# Shaping a minibinder against an Appr-1-p processing protein

Our target was an Appr-1-p processing protein from Paenibacillus, or possibly one domain of it.

Target sequence: MKECEPLLLALRGVFVHEVTGDLLEAKELVIGQQVNCLGIMGGGLAKYIKEKYPIVFKEYVALCEVDPKGRSLMGHCQWVEVKEDIVEENDTLFVYPENEGKIVKIVANLFGQHEIGTDRKRTEEAFLWKALEAMKEKAKKKGYSCALPYELGSRLGGGDWSEILGIIKEVFHDYPVTIYRLPM

The starting minibinder had 68 residues: MSEEEEEEFEELVELFLEELDDEELERLAKRAPDPEEQRRVIRELVEDEDEEARREFERRLEEKREAQ

Predicted complex (target, then binder):
Amino acid sequence: MKECEPLLLALRGVFVHEVTGDLLEAKELVIGQQVNCLGIMGGGLAKYIKEKYPIVFKEYVALCEVDPKGRSLMGHCQWVEVKEDIVEENDTLFVYPENEGKIVKIVANLFGQHEIGTDRKRTEEAFLWKALEAMKEKAKKKGYSCALPYELGSRLGGGDWSEILGIIKEVFHDYPVTIYRLPM
Amino acid sequence: MSEEEEEEFEELVELFLEELDDEELERLAKRAPDPEEQRRVIRELVEDEDEEARREFERRLEEKREAQ
């Protein structure tokens, strides 16, 4: 199925648009996900990203261990580049120097799940806003395409997708992002 | 919150913990070694799950209840 290019939609003033599809198969180079500050990817999208891109989980845990209470991480956008692996051909091991491989995906870990013991609802949205701004600015600087999951930041305890969608539209008022919604 | 809602939430917490690997469980224990703090942290983690995760946990909870 052919979709409109995000830049063509932006020329018509449409920066945020939704498609039906799996974010893990997104054609966009940068995909964003909300993460906690504890180093736990226990469910939903985060668990699937951990399984598909183990380096993303490794880097995420390492960052969380530097600040175990997570106070400096709230609002941070951790930019994790996923690169081609080392290959072996005809009993010869070709070792590619780190950071010279082709980037095949970038996962932006958006630290919007608040630190322990704070006003969770209010703090969470402000920090997610800050992390999304950082994601957009990093992608815009490089010209990289962006994708986010449908219902980003919504949660069992009262997250409101309409408010978070409003934040996404405010952040991405000048740069495209595709929202991926799984089929019903 | 009613007793029924609290009981259902506790079941969701149990399902969430089943999804964690041993390293994640160790990090949780180190992060919140006090049992009351640990329970609060787990509740916050479950409350922060996205809608897809919540639907999956609720579906599994129904399966567990039918298998009683």
């Amino acid at each position: 199925m052919k979709e409109c290019e995000p830049l063509l939609l932006a020329l018509r003033g449409v920066f945020v648009h939704e498609v039906t599809g799996d974010l893990l198969e997104a054609k966009e180079l940068v995909i964003g996900q909300q993460v906690n500050c504890l180093g736990i990817m226990g469910g939903g999208l985060a668990k699937y990203i951990k399984e598909k891109y183990p380096i993303v989980f490794k880097e995420y845990v390492a960052l969380c261990e530097v600040d175990p209470k997570g106070r400096s991480l709230m609002g941070h956008c951790q930019w994790v580049e996923v690169k081609e692996d080392i290959v072996e051909e005809n009993d010869t091991l070709f070792v590619y120097p780190e950071n010279e491989g082709k980037i095949v995906k970038i996962v932006a870990n958006l630290f919007g799940q608040h630190e322990i013991g704070t006003d969770r609802k209010r703090t969470e949205e402000a920090f997610l806003w800050k992390a999304l701004e950082a994601m957009k600015e990093k992608a815009k600087k490089k010209g990289y395409s962006c994708a986010l999951p449908y219902e980003l930041g919504s949660r069992l305890g009262g997250g409101d997708w309409s408010e978070i969608l409003g934040i996404i539209k405010e952040v991405f008022h000048d740069y495209p992002v595709t929202i991926y919604r799984l089929p019903m | 919150m009613s007793e029924e809602e609290e009981e259902e939430f506790e079941e969701l917490v149990e399902l969430f913990l089943e999804e964690l690997d041993d390293e994640e469980l160790e990090r949780l224990a180190k992060r919140a070694p006090d049992p009351e703090e640990q329970r609060r942290v787990i509740r916050e983690l479950v409350e922060d799950e996205d809608e897809e995760a919540r639907r999956e946990f609720e579906r599994r909870l129904e399966e567990k209840r039918e298998a009683q």

The site lay mostly in loops, including target residues 38–44 and 150–157, with helices and strands alongside. Every structure here was predicted, and every verdict on binding came from evaluating those modelled interfaces, with nothing measured. At each step, a script mutated the best design so far, which we will call the incumbent.

## 1. D48E and E49A

We began with D48E and E49A in a binder loop, and predicted binding was essentially unchanged. One acidic side chain grew longer and another was trimmed away. Neither the starting design nor the variant could be placed reliably on the target, and the start remained the incumbent.

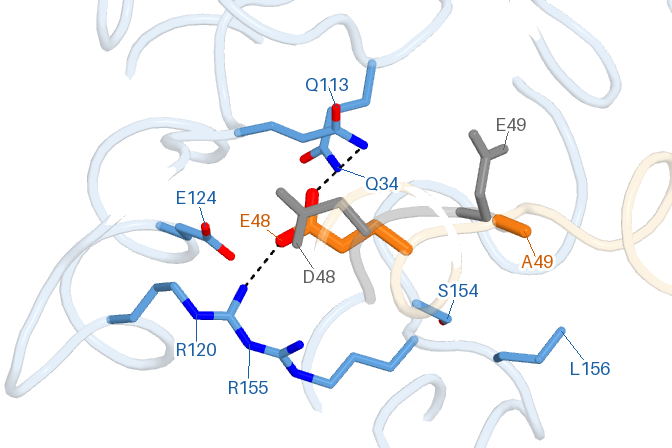
D48E and E49A near target Gln113, Ser154 and Arg155, with old side chains gray, new ones orange and target residues blue. Each close-up shows one of several predicted models, with close polar atoms joined by dashes; some don't hold up in repeat predictions, and the text doesn't count them.

## 2. L20T and R27E

Next came L20T in a loop and R27E in helix 2, and computed binding went down. The pair removed a hydrophobic side chain and reversed a charge, but with both poses uncertain, contacts could not explain the decline.

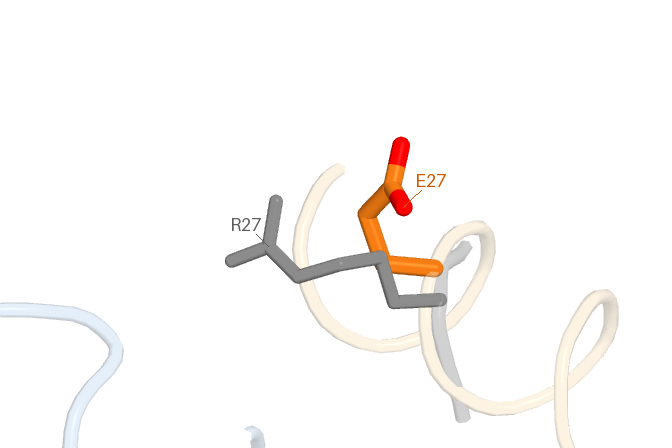
R27E, with the old binder laid onto the new pose and no target residue near enough to draw.

## 3. L45I

L45I, in helix 3, was predicted to be tolerated, with no real gain. It merely moved a branch within a hydrophobic side chain. The binder's position stayed unresolved, and the mutation was set aside.

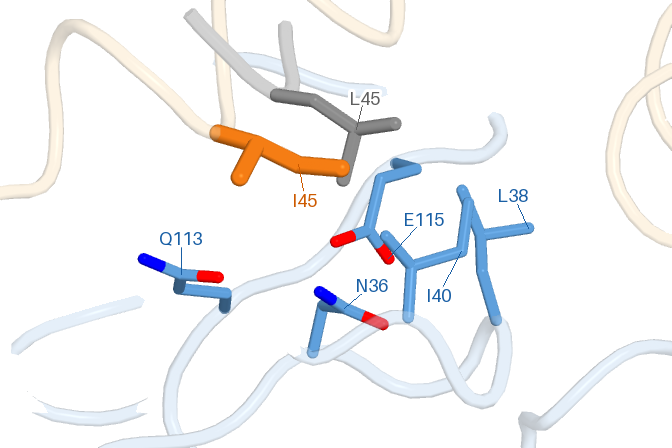
L45I with target Asn36, Leu38, Ile40, Gln113 and Glu115.

## 4. E19Y, E44Q, D48S and E49R

Together, E19Y, E44Q, D48S and E49R reduced predicted binding. They stripped acidic groups from helix 1, helix 3 and the following loop. Again there was no trustworthy pose to interpret, and we kept the starting design.

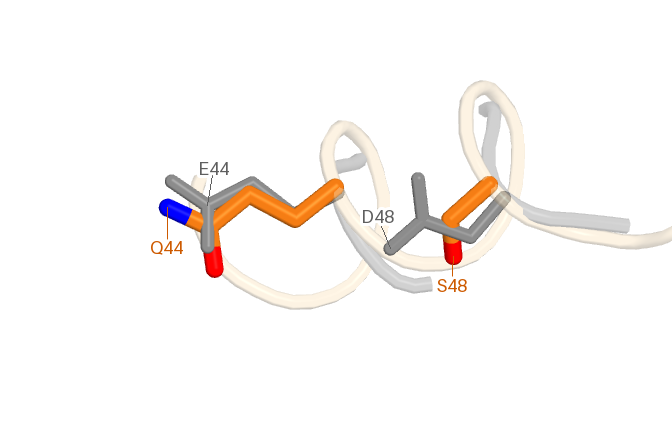
D48S and E44Q, with the old binder laid onto the new pose and no target residue within drawing range.

## 5. R31H and E51Q

With R31H in helix 2 and E51Q in helix 4, computed binding went up. A credible pose emerged, in which binder His31 rested against target Leu38 and binder Gln51 against target Glu151. Replacing an acid with a neutral amide may have eased repulsion from Glu151, though neither mutation was tested alone. This became the incumbent.

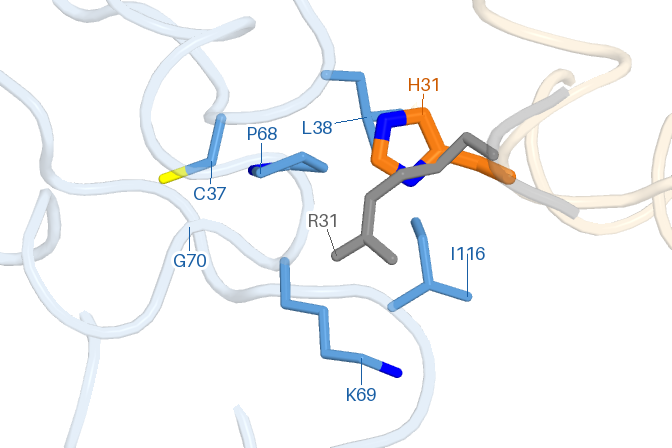
R31H with target Cys37, Leu38, Pro68 and Ile116.

## 6. R27Y

R27Y, in helix 2, was predicted to be severely damaging. Binder Arg27 had hydrogen-bonded to the backbone of target Leu38, touched Gly39 and formed a salt bridge with Glu65. With tyrosine, the pose became unreliable. The spot probably suited a long, flexible, positively charged donor, which neither a rigid ring nor the glutamate of step 2 could supply. Arg27 stayed.

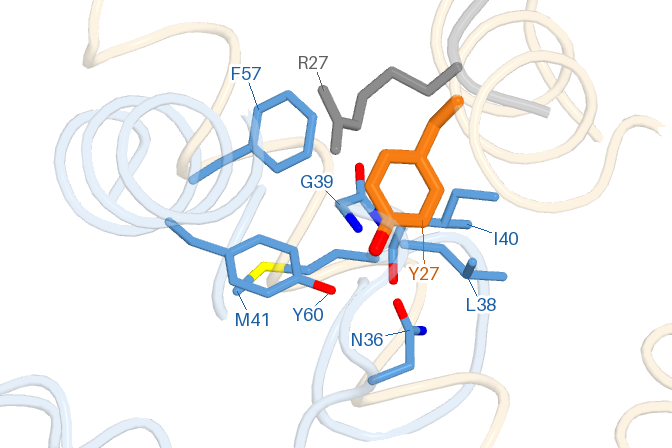
R27Y, with the variant laid onto the earlier design's pose beside target Leu38, Gly39, Ile40 and Phe57.

## 7. E52F

After E52F in helix 4, predicted binding was improved. The glutamate had touched target Leu182 and hydrogen-bonded to its backbone. Phenylalanine gave up that bond but nestled among target Leu24, Gly44, Leu45, Tyr48 and Leu182, a largely hydrophobic patch that plausibly preferred a ring to a charge. Binder Asp50 also gained contact with target Gly44 and Leu45, including a hydrogen bond to the latter's backbone. We carried Phe52 forward.

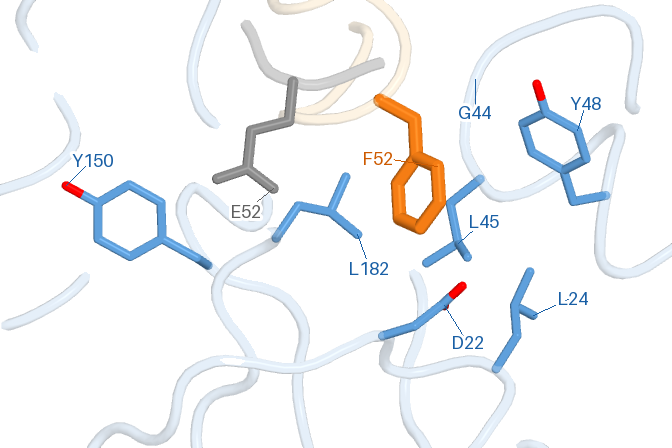
E52F among target Leu24, Gly44, Leu45, Tyr48 and Leu182.

## 8. R54L

R54L, also in helix 4, left computed binding about level. Leucine kept the arginine's packing against target Leu156 but lost its salt bridge to Glu151. That charge pair was apparently dispensable, at least with a hydrophobic replacement. The incumbent retained Arg54.

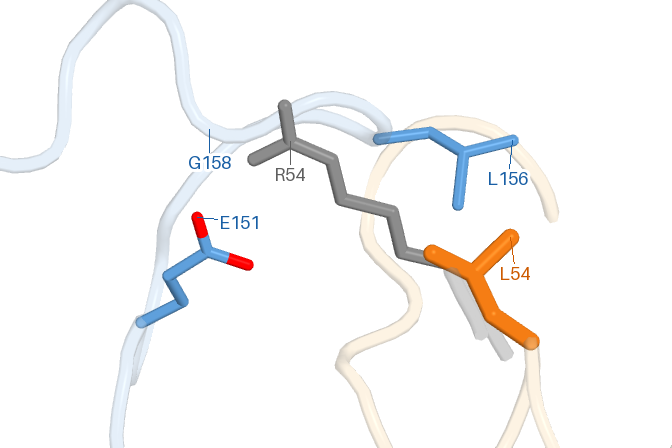
R54L with target Glu151, Leu156 and Gly158.

## 9. D50I and Q51Y

Combining D50I and Q51Y, where the loop entered helix 4, sent computed binding sharply down. Binder Asp50 had hydrogen-bonded to the backbone of target Leu45, while binder Gln51 had packed against target Tyr150 and Leu182 and bonded to the Leu182 backbone. The variant had no dependable pose. Bulkier replacements may have disrupted these close polar contacts, but either mutation could have been responsible. Both were discarded.

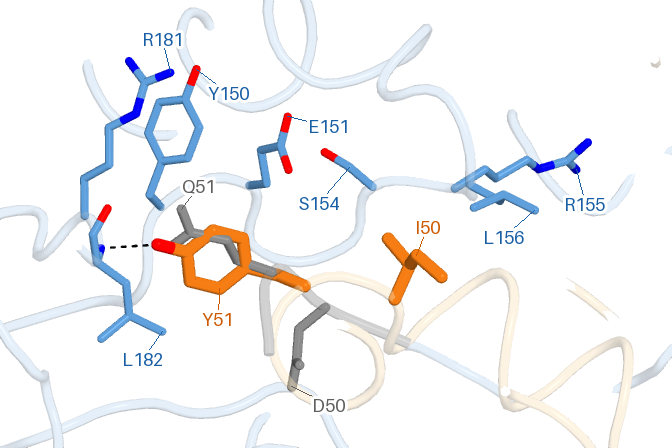
Q51Y and D50I with target Tyr150, Glu151, Arg181 and Leu182.

## 10. E24M, L45H, D48V and Q51R

The set E24M, L45H, D48V and Q51R was expected to hurt badly. In helix 2, binder Glu24 had formed a salt bridge with target Lys50 and a hydrogen bond to the Met41 backbone, neither of which methionine could reproduce. Binder Leu45 had lain against target Asn36, Leu38 and Ile40. Binder Asp48 had paired with target Arg155, although it sat near the like-charged Glu124, and binder Gln51 had held target Leu182. The model could no longer place the variant with confidence, leaving no way to apportion the loss. The incumbent stood.

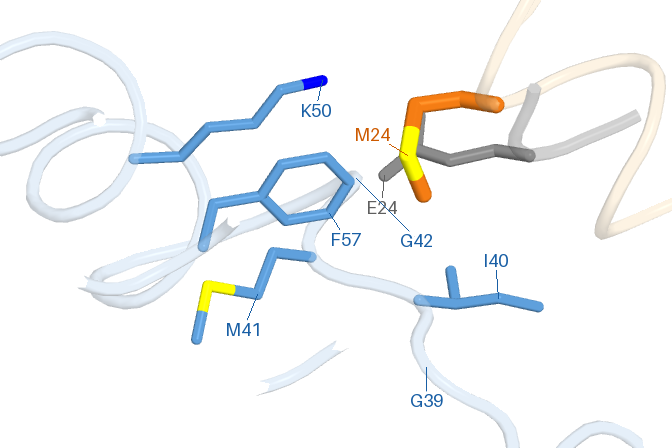
E24M with target Ile40, Met41, Lys50 and Phe57.

## 11. F52L and R54E

Predicted binding was reduced by F52L with R54E, both in helix 4. The smaller leucine kept most of the ring's partners but no longer reached target Leu24. Binder Glu54 still touched target Leu156, yet replaced the salt bridge to Glu151 with a potentially repulsive charge. Since step 8 had tolerated losing that bridge, poorer filling or the added acid seemed likelier causes. Neither mutation was kept.

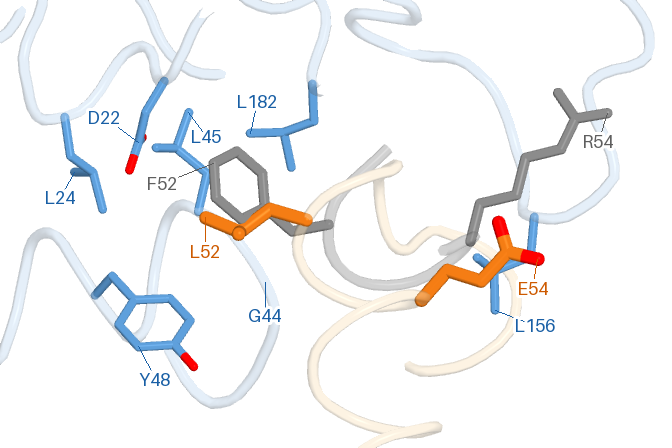
F52L and R54E with target Leu24, Tyr48, Leu156 and Leu182.

## 12. F16Y and A53G

F16Y in helix 1 and A53G in helix 4 were together predicted to be advantageous. Tyrosine preserved the ring's packing on target Ile40, Gly42 and Gly43 and added a hydrogen bond to the Gly42 backbone, presumably through its hydroxyl. Binder Gly53, like the alanine before it, only grazed the target. Elsewhere, binder Gln51 gained a main-chain hydrogen bond with target Tyr150, while binder Leu45 slipped away from target Leu38 and Ile40. The hydroxyl offered an appealing explanation, but was never isolated. The pair entered the incumbent.

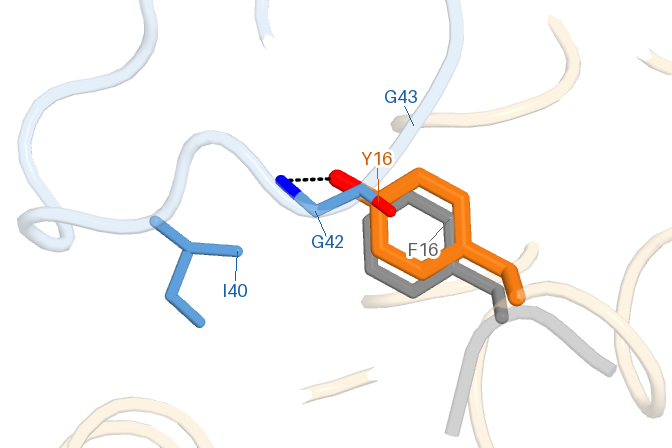
F16Y with target Ile40, Gly42 and Gly43.

## 13. D48I

Computed binding went up with D48I, in the loop after helix 3. In the incumbent, the aspartate had hydrogen-bonded to target Thr123. Isoleucine instead packed against target Gly153 and Arg155, and binder Glu49 gained a main-chain hydrogen bond with target Ser154. Nonpolar packing probably seated the loop better. The similar valine of step 10 had come with other mutations that could have masked any benefit. Ile48 was retained.

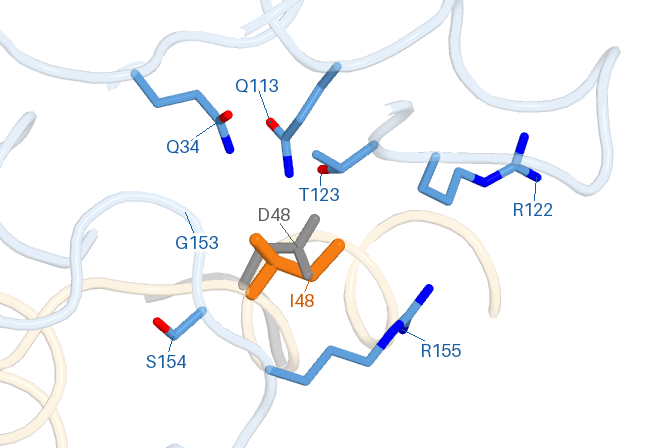
D48I with target Gln113, Thr123, Gly153, Ser154 and Arg155.

## 14. L45I, E47L, E49A and G53T

L45I, E47L, E49A and G53T, running from helix 3 into helix 4, were jointly expected to help. Binder Ile45 kept contact with target Asn36, and its backbone now bonded to Gln113. Binder Leu47 traded a salt bridge with target Arg155 for packing against it. Binder Ala49 lost the glutamate's bond to the target Leu45 backbone, but Thr53 now bonded there and packed on target Gly44. The main-chain bonds from binder positions 47 and 49 to target Leu156 and Ser154 survived.

No mutation could claim the gain alone, and the earlier tests of L45I and E49A had lacked a reliable pose. All were carried forward.

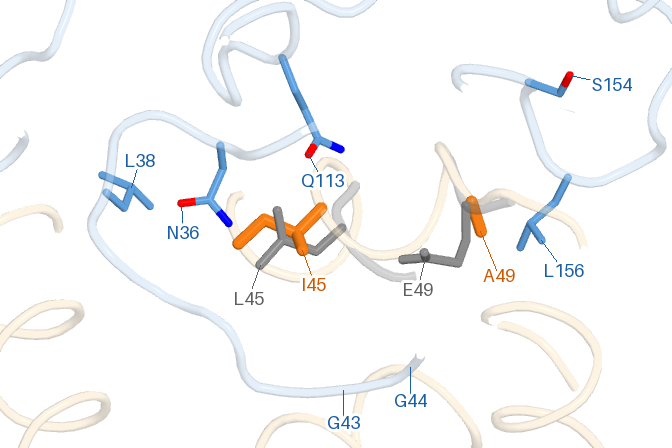
E49A and L45I with target Asn36, Gly44, Gln113, Ser154 and Leu156.

## 15. E44A

E44A, in helix 3, reduced predicted binding. Alanine still touched target Glu115, but the hydrogen bond from this position's backbone to target Gln113 disappeared. Binder Arg40 also lost its bond to the Glu115 backbone, although binder Glu19 gained a salt bridge with target Lys47. Because alanine has the same backbone, the losses suggested a small shift of the helix. Glu44 stayed.

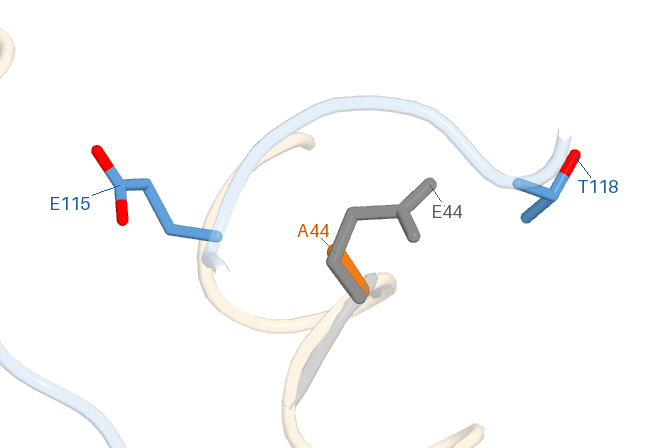
E44A with target Glu115 and Thr118.

## What the predictions favored

The best design came from step 14, with a confident interface and far better predicted binding than the start.

Final sequence: MSEEEEEEFEELVELYLEELDDEELERLAKHAPDPEEQRRVIREIVLIADQFTRREFERRLEEKREAQ

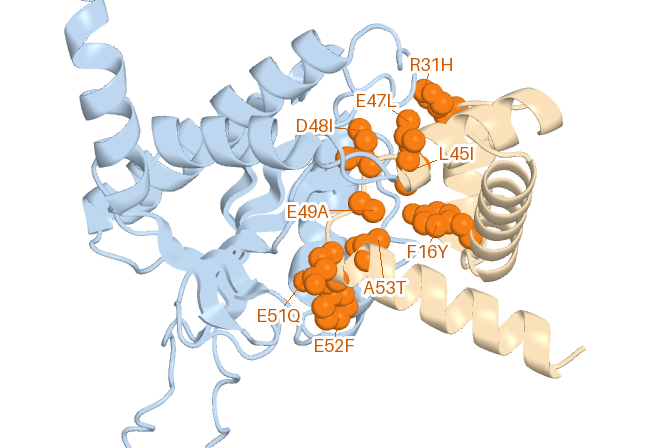
The final complex, with the target pale blue, the binder pale orange and side chains differing from the start as orange spheres.

The clearest single-mutation evidence favored a large hydrophobic ring at binder position 52, against target Leu24, Leu45, Tyr48 and Leu182, and isoleucine at position 48, against target Gly153 and Arg155. It also favored keeping binder Arg27 by target Gly39 and binder Glu44 by target Gln113 and Glu115.

Much of the remaining interface engaged the target's backbone, through binder Tyr16, Glu24, Gln51 and Thr53 and the main chain of Leu47 and Ala49. With less certainty, the predictions favored side chains able to hydrogen-bond at positions 16, 24, 50, 51 and 53, and histidine at 31 against target Leu38. Position 54 accepted arginine or leucine against target Leu156.

They argued against tyrosine at binder position 27 and alanine at 44. From combined mutations only, they also cautioned against bulkier residues at 50 and 51, a smaller side chain at 52, and acids facing target Glu151.